Biochemist: This site on the DinB-like domain-containing protein from Planococcus mixes greasy side chains with histidines and charged groups. How does a small binder cover the former while satisfying the latter?

The target is: MEQQQVLQAFDDYEVYMESLQKTLSESDDAHKPIADGKWSIAQMVMHLAEWDRFIRSERLPHMEEGAHLDPLPEVDEFNRRAIDKADTMDFSSIVTQAIEERRLLRERLASATPSQWNAVFYVGDKNMTMGRYFGDLAEHDAHHFKQIDTFLT

The starting minibinder is: MRRSRRARRALETLRRVAAEVRRTGSLSDEDRRAAKAAYRELVEAGEDFDQEVDSLYFYLFVEAGLGR

Structural biologist: Every structure and binding effect here is a computed prediction, not a measurement. Each mutant is built from the best design so far, the reference, and compared with it.

Biochemist: Take the binder replacements F to A at position 49 and E to K at position 63.

Structural biologist: F49, in a loop, nestles among target I34, W39, M44 and I148, while E63, in helix 3, pairs with target R59. The modelled interface deteriorates sharply, leaving no reliable pose. Lost hydrophobic packing or charge repulsion could each be responsible.

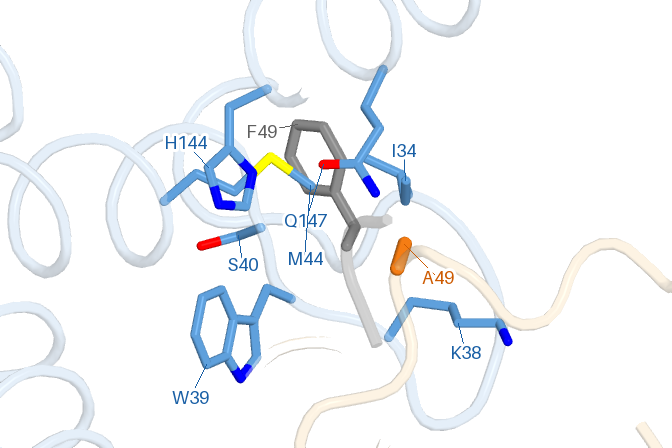
F to A at position 49, old side chain gray and new orange, with target residues including I34, W39 and M44 in blue. Throughout, dashed lines are the polar contacts of just the one model drawn; the discussion ignores those that don't recur across predictions.

Biochemist: What about V to E at position 43 with F to W at position 61?

Structural biologist: V43, in helix 2, rests on target H143, and F61, in helix 3, grazes target D136. The modelled interface improves greatly, making this the reference. E43 hydrogen-bonds to target H143 and Q147, while W61 lies against target E139 and H140 and bonds to the D136 backbone. Binder D54 loses its histidine hydrogen bonds. Both replacements add bonding groups, so either may explain the gain.

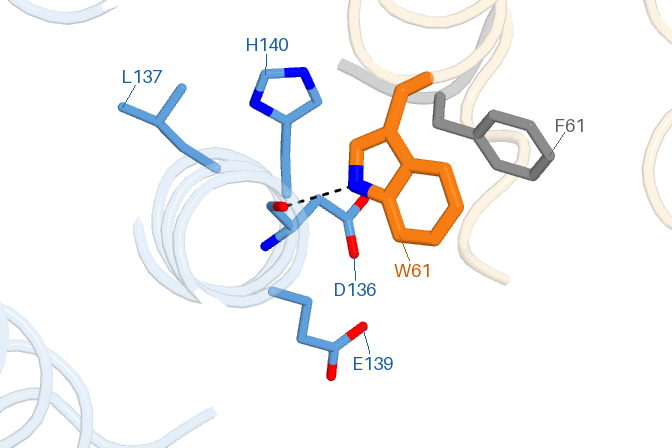
F to W at position 61, beside target D136, E139 and H140.

Biochemist: And R to V at position 68?

Structural biologist: This terminal arginine leans on target R132 despite their like charges. The modelled interface deteriorates markedly. Valine keeps that contact and adds a backbone hydrogen bond, but binder E43 loses its bond to target Q147. Perhaps the terminus prefers a polar side chain.

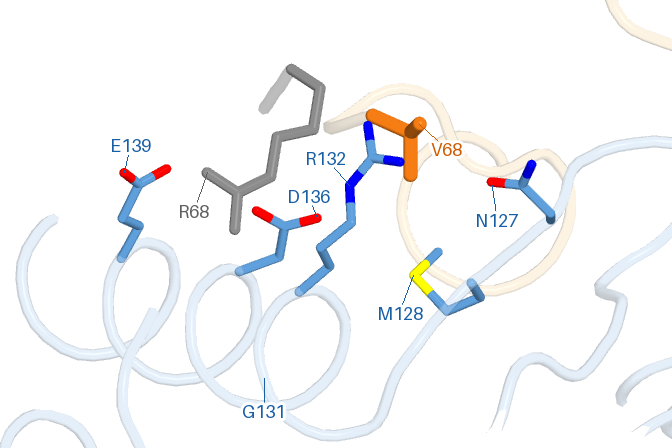
R to V at position 68, near target R132 and D136.

Biochemist: Consider E to D at position 43 with F to W at position 58.

Structural biologist: E43 bonds to target H143 and Q147; F58, in helix 3, sits among target H47, W51, V75 and H140. There is a large deterioration in the modelled interface, and placement becomes uncertain. Aspartate may fall short, or tryptophan may crowd the pocket.

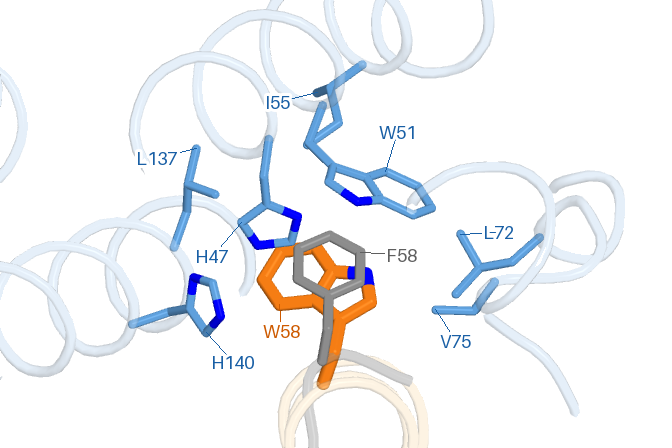
F to W at position 58, among target H47, W51, V75 and H140.

Biochemist: How does R to N at position 68 fare?

Structural biologist: Arginine lies against target R132, and replacing it leaves the modelled interface about level, so the reference stays. Asparagine only brushes target D136 and E139, suggesting that the positive charge is dispensable.

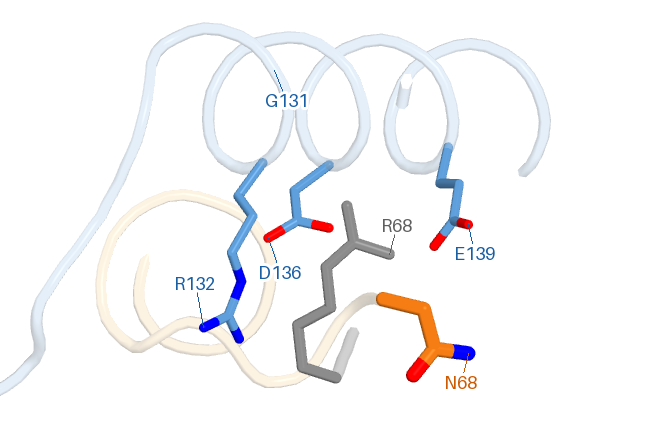
R to N at position 68, near target R132, D136 and E139.

Biochemist: And E to M at position 63?

Structural biologist: E63 forms a salt bridge with target R59 and touches target V123. The modelled interface is essentially unchanged, and glutamate is kept. Methionine meets target I55 and L72, so hydrophobic contact may compensate for the lost charge pair.

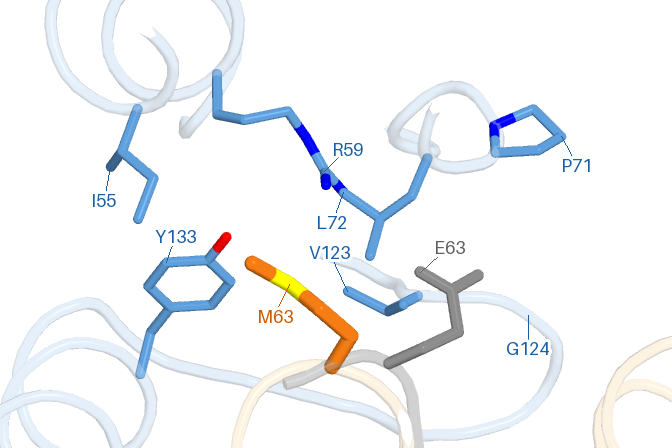
E to M at position 63, with target I55, R59 and L72.

Biochemist: What follows from Y to F at position 39?

Structural biologist: Y39, in helix 2, hydrogen-bonds to target H143 and Q147. The modelled interface deteriorates steeply. Phenylalanine holds no lasting contact, and binder E43 loses its bonds to the same partners. The hydroxyl probably organizes a shared polar network.

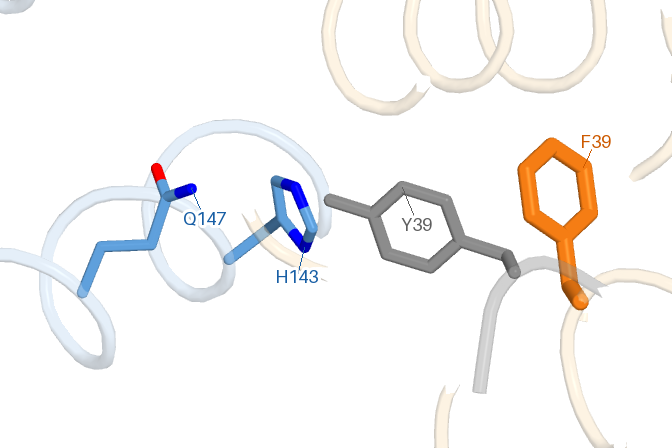
Y to F at position 39, beside target H143 and Q147.

Biochemist: How about Q to V at position 51?

Structural biologist: Q51, early in helix 3, touches target W39 and bonds to the target's D76 backbone. This mutant's modelled interface deteriorates greatly. Valine contacts target W39 and I83, but its side chain cannot hydrogen-bond, and its branching may suit the helix poorly.

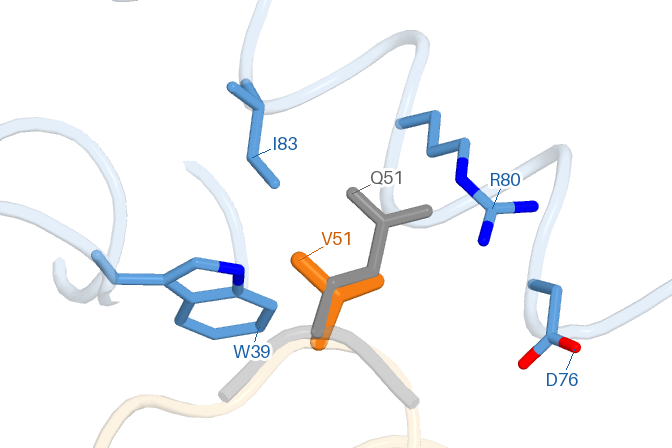
Q to V at position 51, with target W39, D76 and I83.

Biochemist: And G to K at position 65?

Structural biologist: This loop glycine scarcely meets target D136. The modelled interface deteriorates severely. Lysine reaches target K126 and M128, while binder S55 and W61 each lose a hydrogen bond. The loop may need glycine's backbone freedom.

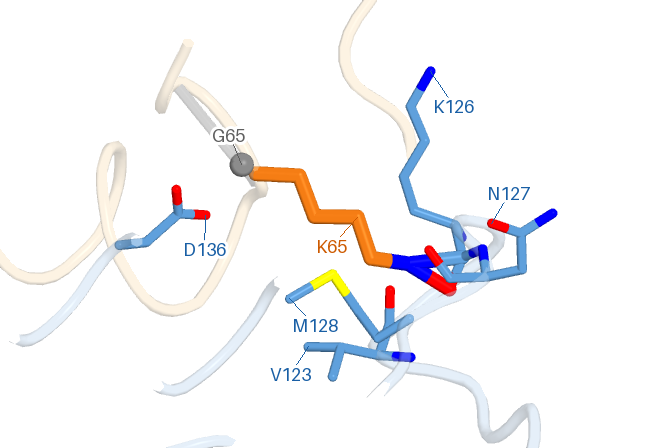
G to K at position 65, near target K126, M128 and D136.

Biochemist: Take S to Q at position 55 with F to Y at position 58.

Structural biologist: S55, in helix 3, bonds to target D76 and N79, and F58 occupies the pocket by target W51. The modelled interface deteriorates heavily, with no trustworthy pose. Glutamine may be too long, or the tyrosine hydroxyl costly to bury.

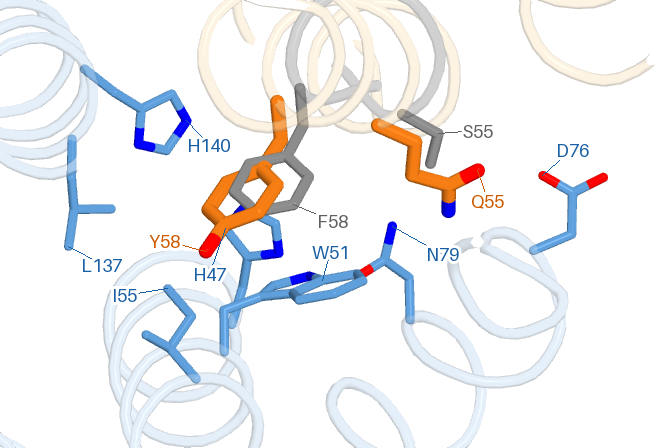
S to Q at position 55 and F to Y at position 58, with target W51, D76 and N79.

Biochemist: What of Q to H at position 51 with E to R at position 52?

Structural biologist: Q51 engages target W39 and D76, while neighboring E52 only skims that aspartate. The modelled interface deteriorates drastically. Histidine might miss glutamine's hydrogen bond, but the pose is too uncertain to tell, and either replacement could be responsible.

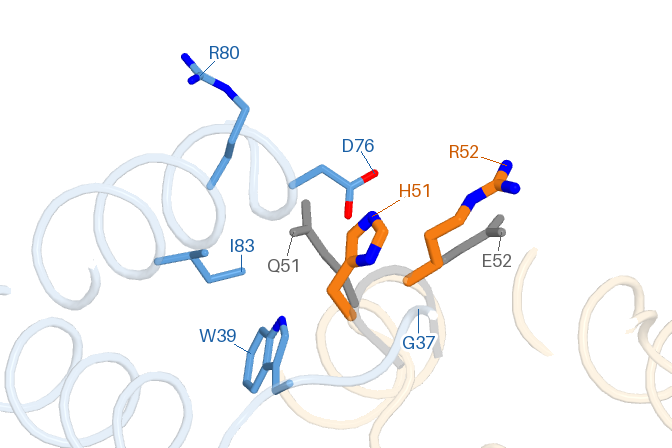
Q to H at position 51 and E to R at position 52, near target W39, D76 and R80.

Biochemist: And F to D at position 49?

Structural biologist: The ring fits among target I34, W39, I41, M44 and I148. The modelled interface deteriorates sharply, and no dependable placement emerges. Putting a charge into this greasy pocket is probably very costly.

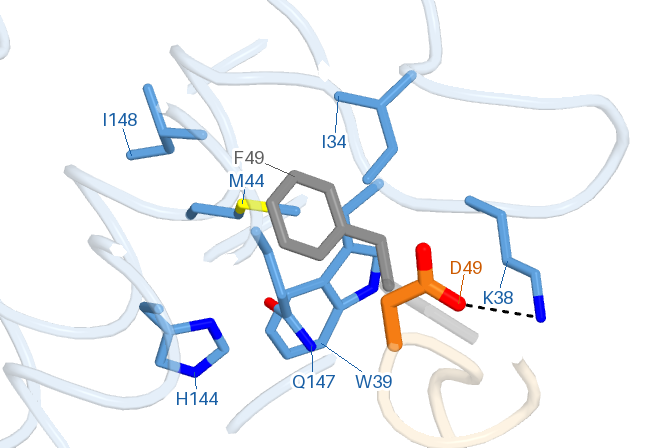
F to D at position 49, among target I34, W39, M44 and I148.

Biochemist: What about D to I at position 54?

Structural biologist: In the reference, this helix 3 aspartate just rests on target W39. The modelled interface improves substantially, and the mutant becomes the reference. Isoleucine contacts target W39, M44 and H47, likely extending the hydrophobic patch while removing a poorly satisfied charge.

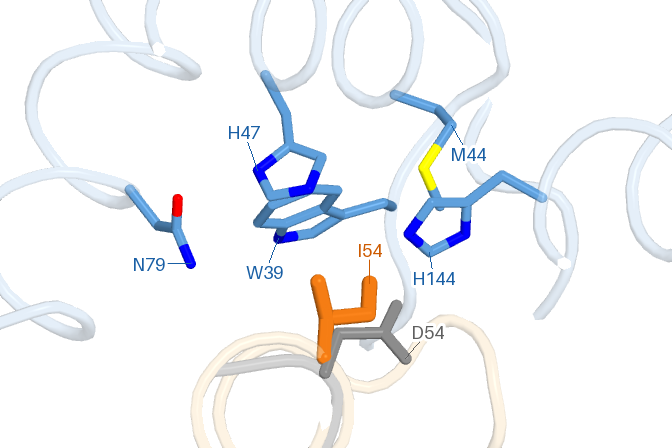
D to I at position 54, with target W39, M44 and H47.

Biochemist: And Q to F at position 51?

Structural biologist: Q51 now touches target W39 and R80 and bonds to both backbone and side chain of target D76. The modelled interface deteriorates. Phenylalanine also reaches target N79 and I83, but binder S55 loses its bond to that aspartate. Broader packing apparently cannot replace these hydrogen bonds.

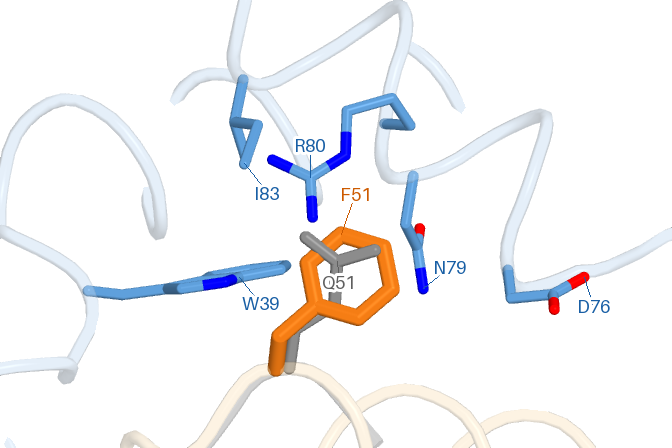
Q to F at position 51, beside target W39, D76 and R80.

Biochemist: How does I to Q at position 54 compare?

Structural biologist: Isoleucine lies against target W39, M44 and H47. With glutamine, the modelled interface deteriorates. It gains a hydrogen bond to target H144 but loses contact with target H47, suggesting that nonpolar packing matters more here.

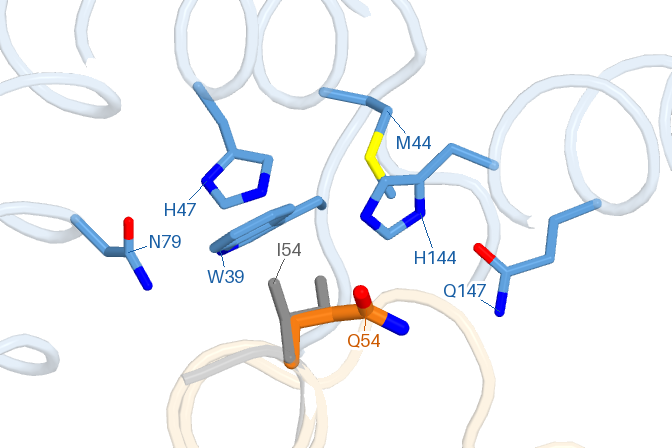
I to Q at position 54, with target W39, M44, H47 and H144.

Biochemist: Consider G to D at position 65 with R to Y at position 68.

Structural biologist: G65 grazes target K126 and D136; R68 now bonds to the target's R132 backbone and pairs with its D136. The modelled interface deteriorates greatly, leaving no credible pose. A stiffer loop or the lost salt bridge could contribute.

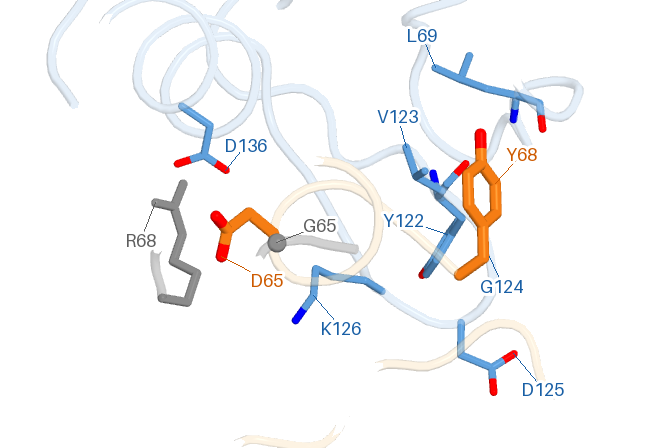
G to D at position 65 and R to Y at position 68, laid onto the reference's pose near target D125, K126 and D136.

Biochemist: And D to A at position 50 with F to W at position 58?

Structural biologist: Loop residue D50 pairs with target K38, and F58 contacts target H47, W51, L72, V75 and H140. Here the modelled interface deteriorates. Alanine still touches the lysine without a salt bridge, and tryptophan trades target L72 for I55. The larger ring can evidently enter, but either replacement may carry the cost.

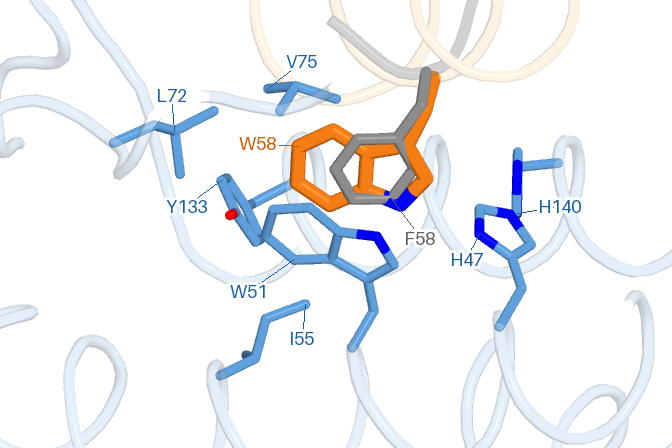
F to W at position 58, among target H47, W51, I55 and L72.

Biochemist: What about R to K at position 22 with A to W at position 64?

Structural biologist: R22, in helix 1, has no stable partner on the target, and A64, ending helix 3, hardly reaches target K126. The modelled interface improves, and both replacements are kept. K22 forms a salt bridge with target E74, and W64 covers target V123. Either new contact could account for the gain.

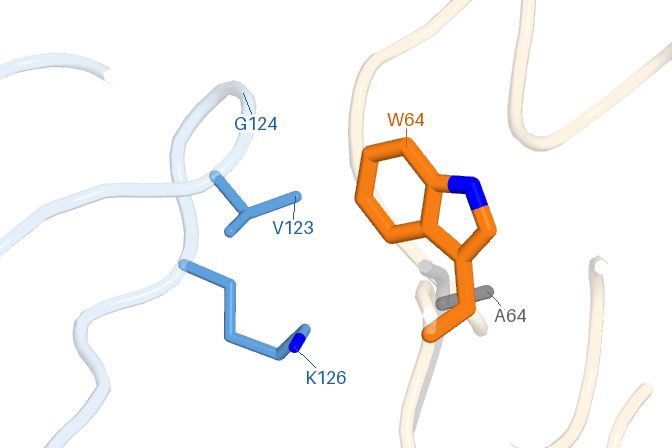
A to W at position 64, beside target V123, G124 and K126.

Biochemist: Which design comes out best overall?

Structural biologist: That last mutant, carrying K22, E43, I54, W61 and W64. Its modelled interface is greatly improved over the start and is predicted with confidence.

Its sequence is: MRRSRRARRALETLRRVAAEVKRTGSLSDEDRRAAKAAYRELEEAGEDFDQEVISLYFYLWVEWGLGR

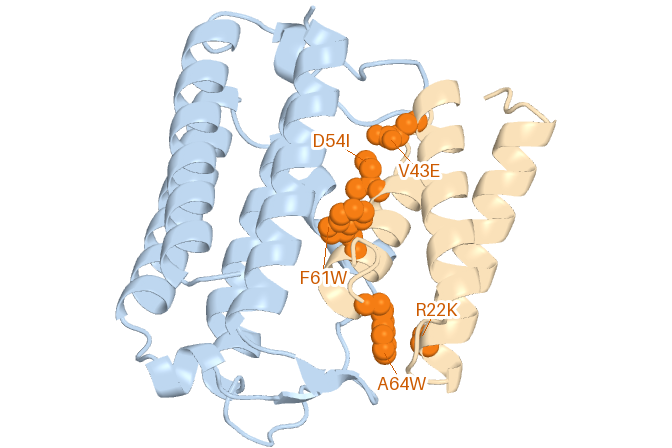
The final complex, with the target pale blue, the binder pale orange and side chains that differ from the start as orange spheres.

Biochemist: So what does this target want from a binder?

Structural biologist: The predictions favor a hydrophobic center, with binder F49 and I54 against target W39 and M44, and binder F58 beside target W51. Around it they favor hydrogen bonds, from binder Y39 and E43 to target H143 and Q147, and from binder Q51 and S55 to target D76. Binder W61, W64 and K22 add contacts, although each, like E43, is tested only in a pair when introduced. Position 63 accepts glutamate or methionine, and position 68 arginine or asparagine.

In the binder, the predictions argue against charge at 49, polar side chains at 54, nonpolar ones at 51 or 68, and losing the hydroxyl at 39 or the glycine at 65. Enlarging 55 or 58 also looks unfavorable, though that rests on paired replacements alone.